Researcher: The target is a bacterial 2OG-Fe(II) oxygenase, an oxidoreductase, and the binder is a 65-residue minibinder.
Target sequence: MTSTLFTIDNFLSKSECAHLVELAEQRSFEPAPITTSRGFEMMPDVRNNTRVMIDDAPRAASLWSRLSPFIRAERVGLPVGLNERFRFYRYRPGQCFRWHYDGRFRRDEMEESALTFMVYLNEDFEGGATEFDLPARSVVPHTGTALIFEHRLRHQGAPVVSGTKYVLRSDVMFRRAG
Starting binder sequence: MTISALLDFDSVEAAKEYLREAIERMEAAIGRDVPTDPDDPADPDEPFREAADDYRRELAELEAQ

Co-folded model of the target and the binder:
Amino acid sequence: MTSTLFTIDNFLSKSECAHLVELAEQRSFEPAPITTSRGFEMMPDVRNNTRVMIDDAPRAASLWSRLSPFIRAERVGLPVGLNERFRFYRYRPGQCFRWHYDGRFRRDEMEESALTFMVYLNEDFEGGATEFDLPARSVVPHTGTALIFEHRLRHQGAPVVSGTKYVLRSDVMFRRAG
Amino acid sequence: MTISALLDFDSVEAAKEYLREAIERMEAAIGRDVPTDPDDPADPDEPFREAADDYRRELAELEAQ
């Protein structure tokens, strides 16, 4: 038994990361909600970073081809791809995403996500580690490093002290056997 | 590309201890309205019940070795 929490260094090149940051900055980053029992809520004490969402099926297929050799079957099924809805997160100084869990994305009755897939798009900032409390781990961002972990792991984006942090996020999708 | 796995357990007993703590964590989250990165809010406790059940199955598999 092992928990799924690992990094892949140099998953994206520095030029790929810079291109993705520029793509995201051509859109409007907006405050993002969290999910509670009441639905989507703006809770800035928990989350005050910002987000852009871009649907990009060709990019999802391309990144999946690069990622798939590292992904194993889960109890929910066999790995089949990435969620084509990419989320770009931007953290300015003082911004964070406090302790939380990632929700799953259900595409249909047979296909849902089980792993979060993130890529750090830059590292010219202070603070902003991705922290897990069980298991207790701290992941220091490096440009182009992918971070993959089970949605059921509690984590936070620690406050950025200086500079601006950019993260690309999607989900690894799994399909049930019929 | 270089892969760095998270902490592997030094023994089966360490893995069991982790799973017991993880089960307690999931059970404690039920009914607590803990923050989640946006998802469909149909049943906010379902992921924690499912995770607890999954951890219990993993623990049972280790205990059967």
Structures and outcomes alike are computed predictions here, and no assay has tested any of them. The first mutant is T2I, in the binder's first strand. How does it compare with the starting design?

Modeller: T2I is predicted to be tolerated, with binding about level, so the starting design stays the current lead. T2 pairs with the target's D9 backbone to backbone, and I2 keeps that pairing. The bond doesn't involve the side chain, which probably explains why swapping a small polar residue for a greasy one matters so little.

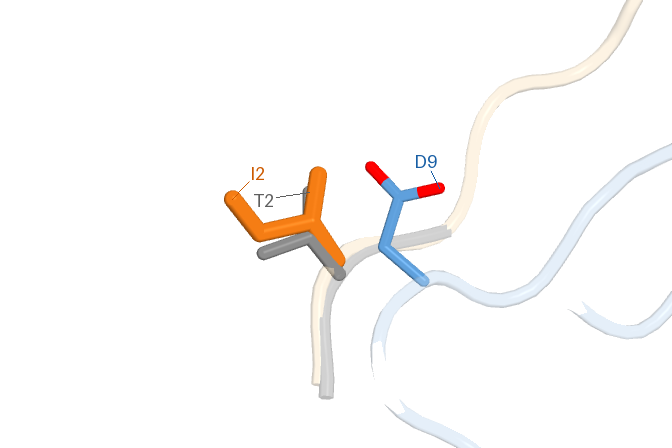
Close-up of T2I, with the old side chain in gray, the new one in orange and the target's D9 in blue. Here and below, any dashes link polar atoms that lie close in one sampled model; the text follows the consensus of the predictions, so the two can differ.

Researcher: Next is L6Q/D54P. L6 sits in the loop after strand 1, and D54 is in helix 2. What happens?

Modeller: This mutant is far less likely to bind, by the model, and the lead is unchanged. In the lead, L6 bonds to the target's L5 through the backbone and rests its side chain against it, while D54 forms a salt bridge with the target's R75. With both substitutions in place, the model no longer settles on a trustworthy placement, so there are no new contacts to interpret. Proline tends to disrupt helices, which makes D54P a plausible culprit, but the pair can't be separated.

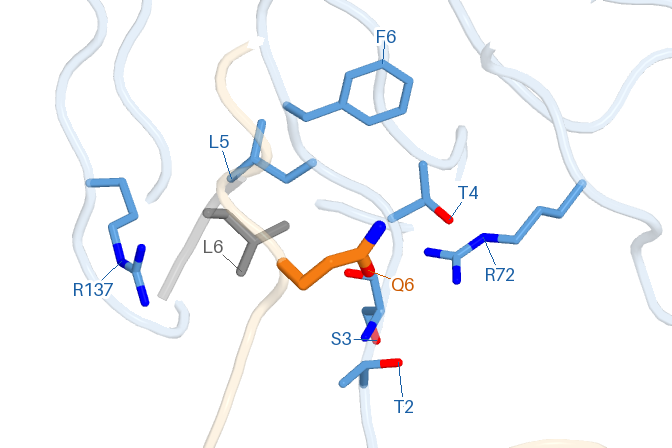
Close-up of L6Q, with the target's L5, F6 and R137 among the residues drawn.

Researcher: What about L6D/E21D, which puts an acid at position 6 and shortens the one at position 21 in helix 1?

Modeller: It is predicted to diminish binding, so the starting design still leads. D6 keeps the backbone bond to the target's L5 and gains a salt bridge with the target's R137, but loses the greasy contact with L5. D21, one carbon shorter than E21, hardly reaches the target's L134. The likely reading is that one new charge pair doesn't repay the lost packing, though the two losses come together.

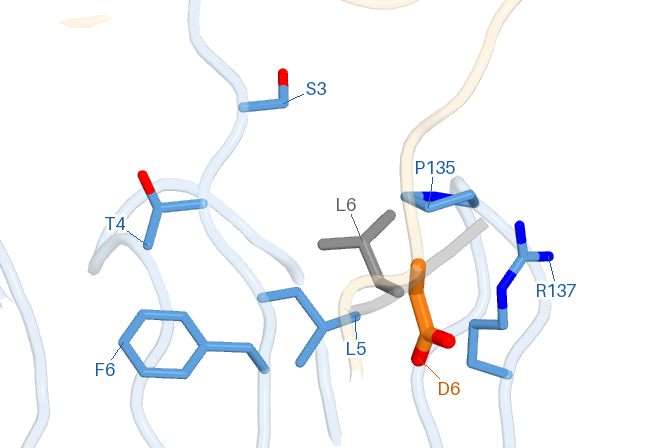
Close-up of L6D, with the target's L5 and R137 among the residues drawn.

Researcher: D43E changes a single loop residue just before helix 2. Does the extra length matter?

Modeller: It is predicted to be advantageous, and D43E becomes the current lead. D43 has no steady contact with the target, whereas E43 forms salt bridges with the target's R104 and R106. The longer side chain probably lets the same negative charge reach them. There is some reshuffling nearby, as the binder's E46 gives up its own salt bridge with R104.

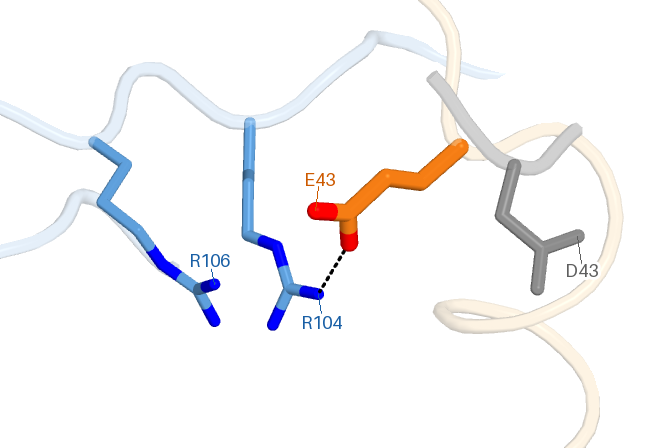
Close-up of D43E, with the target's R104 and R106.

Researcher: Onto that lead go P38G, in the long loop between the helices, and E58Q, near the end of helix 2. What does P38G/E58Q do?

Modeller: This mutant is more likely to bind, by the model, and takes over as the current lead. P38 packs against the target's P33, I34 and F40. G38 gives up that surface, but its backbone now hydrogen-bonds to the target's T35. E58 has a salt bridge with the target's R152 and touches T2; Q58 loses the charge pair and holds the backbone of T2 through its side chain. E46 also regains R104 and adds R106. Glycine's flexibility may help the loop settle, but the gain belongs to the pair.

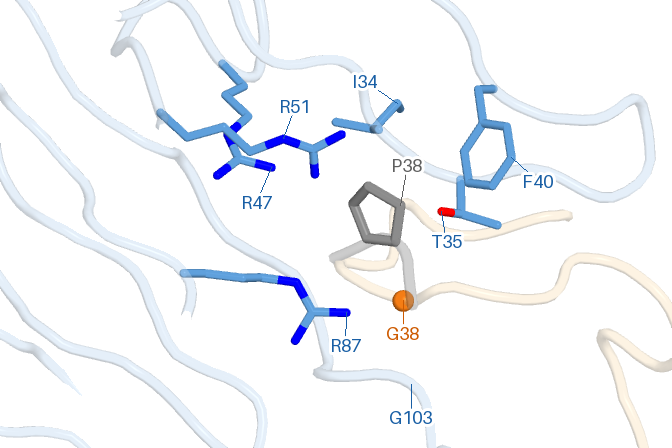
Close-up of P38G, with the target's I34, T35 and F40 among the residues drawn.

Researcher: Now T2I returns, this time with R25Q in helix 1. How does T2I/R25Q fare?

Modeller: Binding is predicted to be about level, so the lead stays put. I2 again keeps its backbone pairing with D9. R25 has a salt bridge with the target's D133 but also sits close to the target's R154, a like charge. Q25 replaces the salt bridge with a hydrogen bond to D133 and packs on both L134 and R154. Losing the attraction and the repulsion together may roughly balance out.

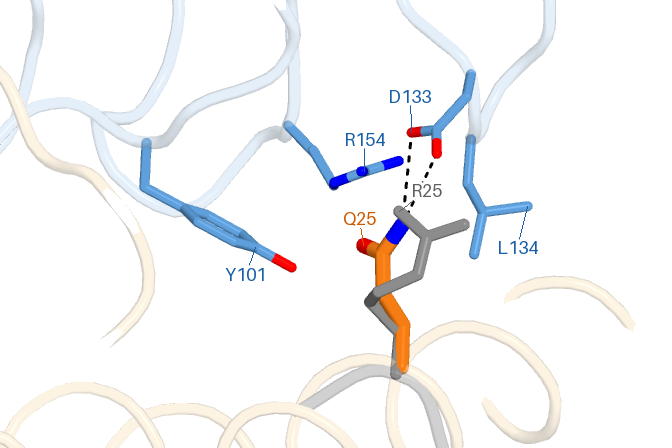
Close-up of R25Q, with the target's D133, L134 and R154 among the residues drawn.

Researcher: And D39L/P47L, with one substitution in the long loop and one in helix 2?

Modeller: It is predicted to be neutral, and the lead is kept. D39 forms a salt bridge with the target's R87; L39 instead lies against R85, R87 and F105. Greasy contact may stand in for the lost charge pair. At position 47, both proline and leucine only graze the target, so little change is expected there.

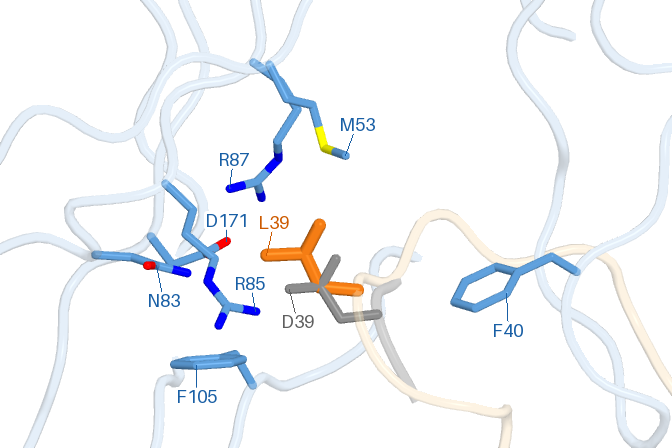
Close-up of D39L, with the target's R85, R87 and F105 among the residues drawn.

Researcher: G38W/D54N places a large aromatic ring at the loop glycine and removes the charge at position 54. What is the outcome?

Modeller: The mutant is less likely to bind, by the model, so the lead holds. W38 keeps the backbone bond to the target's T35, but its bulky ring gains no listed contact. N54 loses D54's salt bridge with the target's R152 and most of its contact with R75. An uncharged side chain is a poorer match for two arginines, which may account for part of the drop, though W38 could contribute too.

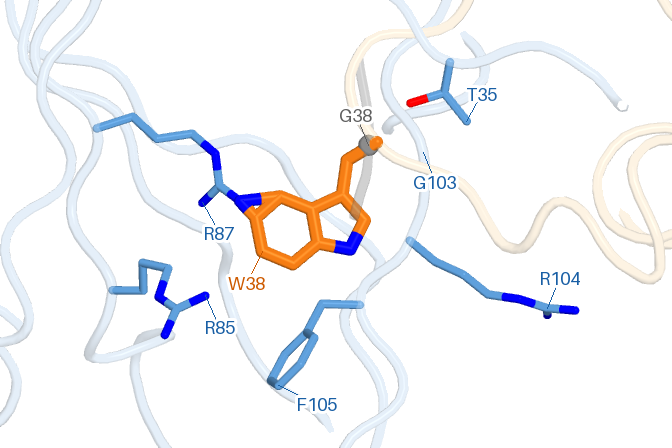
Close-up of G38W, with the target's T35, G103 and R104 among the residues drawn.

Researcher: R25Q comes back, now beside D39G in the loop. Does R25Q/D39G differ from the current lead?

Modeller: Yes, it is predicted to boost binding, and it becomes the new current lead. Q25 makes the same contacts as before: a hydrogen bond to D133 and packing on L134 and R154. G39 drops D39's salt bridge with R87 and makes only faint contacts. Around it, the binder's P41 now packs on the target's F40, and E43 bonds again with R104, while E46 loses both its arginine partners. A freer loop may allow this rearrangement. R25Q brought no gain alongside T2I, but D39G is never tried alone, so the credit stays shared.

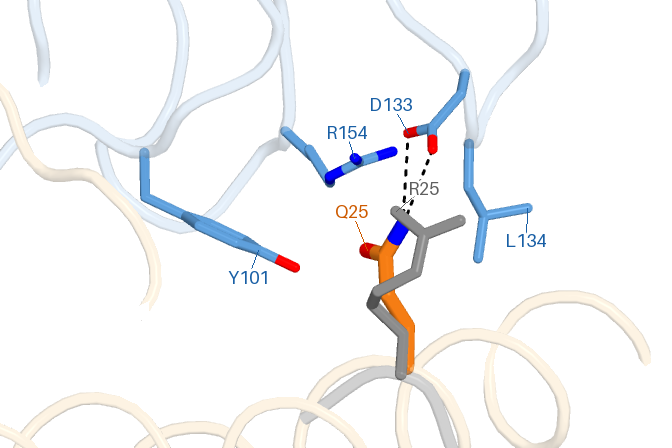
Close-up of R25Q in the mutant that also carries D39G, with the target's D133, L134 and R154 among the residues drawn.

Researcher: On this lead, what does I3Q/T36V do, with I3 in strand 1 and T36 in the long loop?

Modeller: It is predicted to be tolerated, with no real change, so the lead remains. Q3 still packs on the target's F70 and adds F6. V36 keeps the backbone pairing with the target's T35 but loses contact with D102. The preserved backbone bond probably matters more than that side-chain contact.

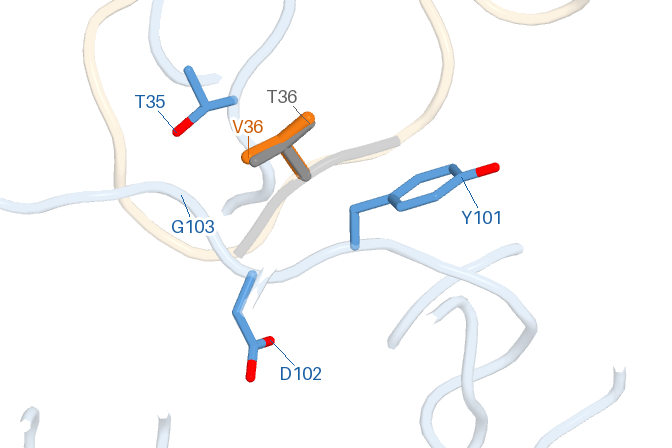
Close-up of T36V in the mutant that also carries I3Q, with the target's T35 and D102 among the residues drawn.

Researcher: And T36V by itself?

Modeller: Binding is again predicted to be about the same, and the lead doesn't move. The contacts change just as before: the backbone bond to T35 stays, and the touch on D102 goes. This isolates the substitution and suggests that the threonine side chain contributes little.

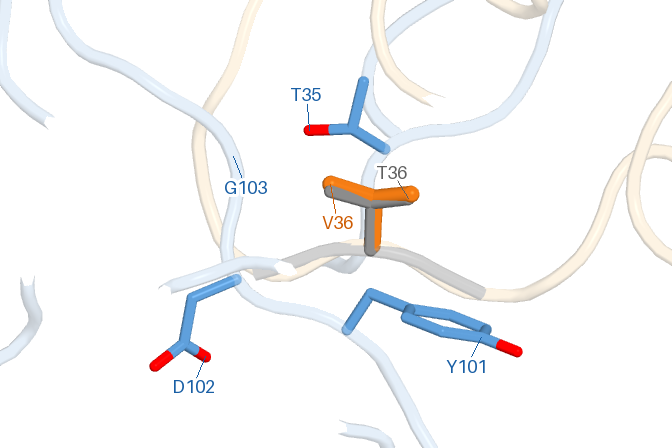
Close-up of T36V alone, with the target's T35 and D102 among the residues drawn.

Researcher: Does adding a second loop valine, in T36V/P44V, change the picture?

Modeller: No, the prediction is level once more, and the lead stands. V36 holds its backbone bond and now packs on the target's T35. V44 touches the target's T36 as well as S37, which P44 already met. These small extra contacts apparently add nothing decisive.

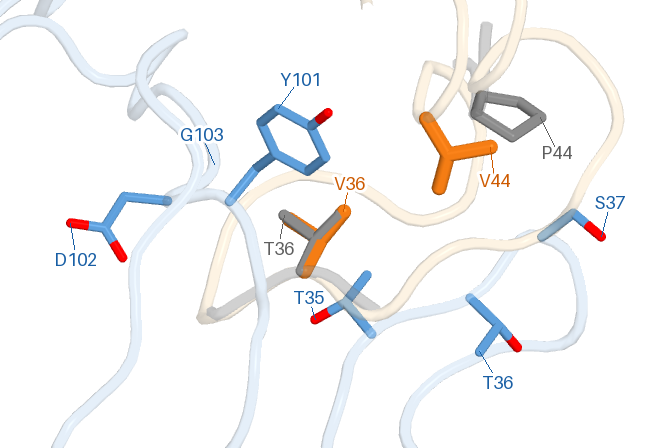
Close-up of T36V and P44V, with the target's T35, T36 and S37 among the residues drawn.

Researcher: P35K/D37I alters two residues on either side of T36. How does it compare?

Modeller: It is predicted to be damaging, so the lead is retained. K35 keeps the backbone bond to the target's Y101 and gains some packing. I37 keeps its backbone bonds to Y101 and G103, but loses D37's salt bridges with the target's R47 and R169 and its hydrogen bond to Y89. Leaving two arginines without their acid is the likeliest cost, though K35 can't be cleared.

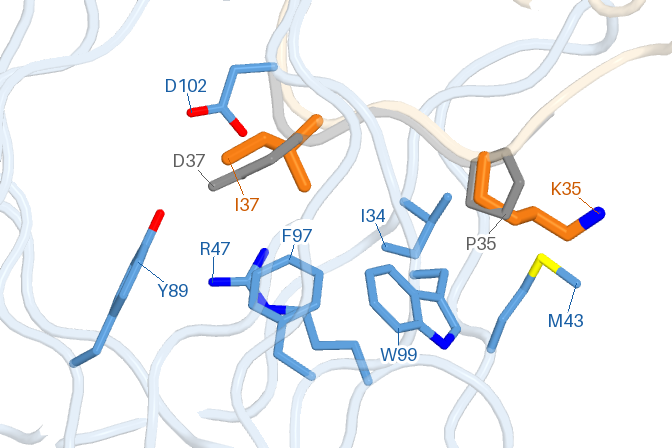
Close-up of P35K and D37I, with the target's I34, R47 and Y89 among the residues drawn.

Researcher: A5N/D33G combines a strand 1 substitution with one early in the long loop. What follows?

Modeller: It is predicted to be tolerated, and the lead is unchanged. N5, like A5, barely meets the target. D33 hydrogen-bonds to the target's S37, and G33, with no side chain to offer, loses that. Elsewhere, the binder's Y18 gains a hydrogen bond to the target's S3, which may offset the loss.

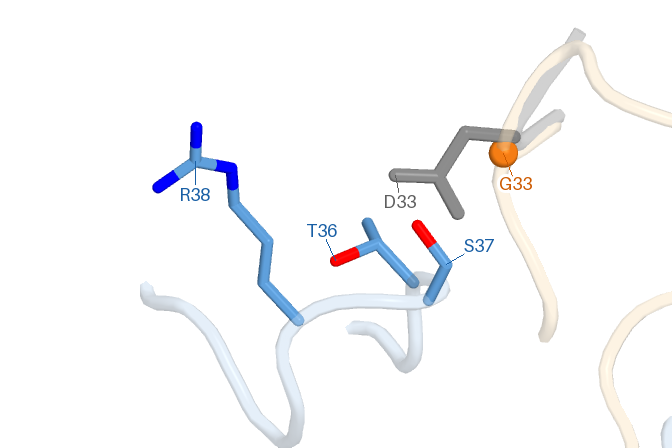
Close-up of D33G, with the target's T36, S37 and R38.

Researcher: T36R/A51I puts a long, charged side chain in the loop and a larger greasy one in helix 2. Is either a problem?

Modeller: Not by the model, which predicts binding about equal to the lead, so nothing is carried forward. R36 keeps the backbone bond to the target's T35 and packs on it. I51 rests on the target's R152, as A51 does. D54 loses its salt bridge with R152, while Y18 gains a hydrogen bond there, a trade that may explain the even result.

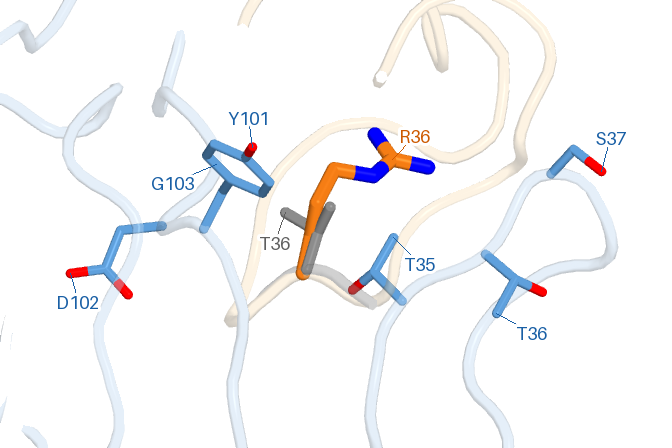
Close-up of T36R, with the target's T35, S37 and D102 among the residues drawn.

Researcher: What about F9E/G39M, with F9 in the loop before helix 1 and G39 in the long loop?

Modeller: This mutant is predicted to diminish binding, and the lead stays. F9 packs on the target's M1; E9 swaps that for a hydrogen bond to T2. M39 gains packing on the target's M53, R85, R87 and F105, yet the binder's P41 loses its hold on T35 and F40. The added bulk may disturb the loop, but the contacts don't settle which substitution costs more.

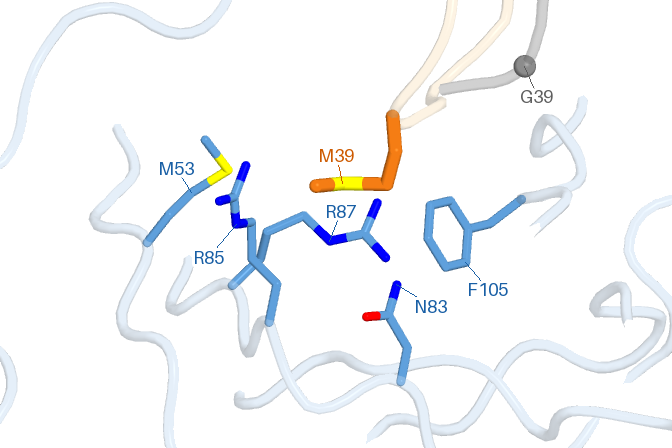
Close-up of G39M, with the old binder laid onto the new pose and the target's M53, R85, R87 and F105 among the residues drawn.

Researcher: Which design is the overall best, and what does it carry?

Modeller: It is the lead set by R25Q/D39G, which combines D43E, P38G, E58Q, R25Q and D39G. It is predicted to bind far better than the starting design.
Final binder sequence: MTISALLDFDSVEAAKEYLREAIEQMEAAIGRDVPTDGGDPAEPDEPFREAADDYRRQLAELEAQ

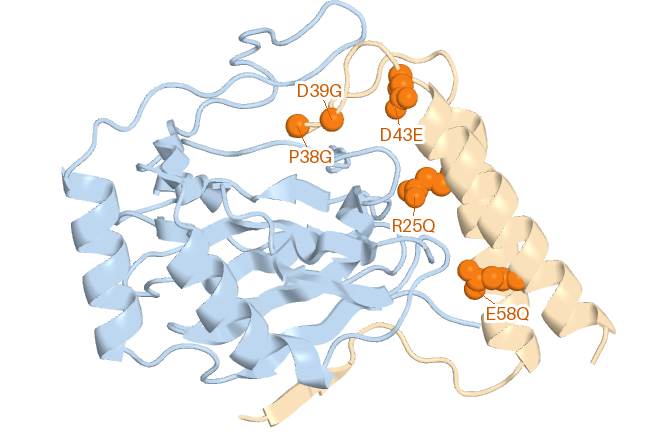
The whole final complex, with the target in pale blue, the binder in pale orange and the side chains that differ from the start as orange spheres.

Researcher: So what does this target want from a binder?

Modeller: The predictions favor acids facing the target's arginines. The clearest case is glutamate at 43, long enough to reach R104 and R106, since D43E was tested alone. Aspartate at 37, facing R47 and R169, and at 54, near R75 and R152, also look worth keeping, though each was replaced only alongside another residue.

Strand 1 and the long loop hold on largely through their backbones. Side chains at 2 and 36 can therefore vary: isoleucine is tolerated at 2, and valine or arginine at 36. Position 25 accepts a polar, uncharged glutamine beside D133 and R154.

Glycine at 38 and 39 belongs to the best design, though neither was isolated. Tryptophan at 38 and methionine at 39 both appear in weaker mutants, so bulk there is a risk, even if leucine at 39 was neutral in an earlier lead. Greasy residues look the safer choice at 6, against L5, and at 9, against M1. Proline within helix 2 at position 54 is best avoided, with the caveat that it was tried only together with L6Q.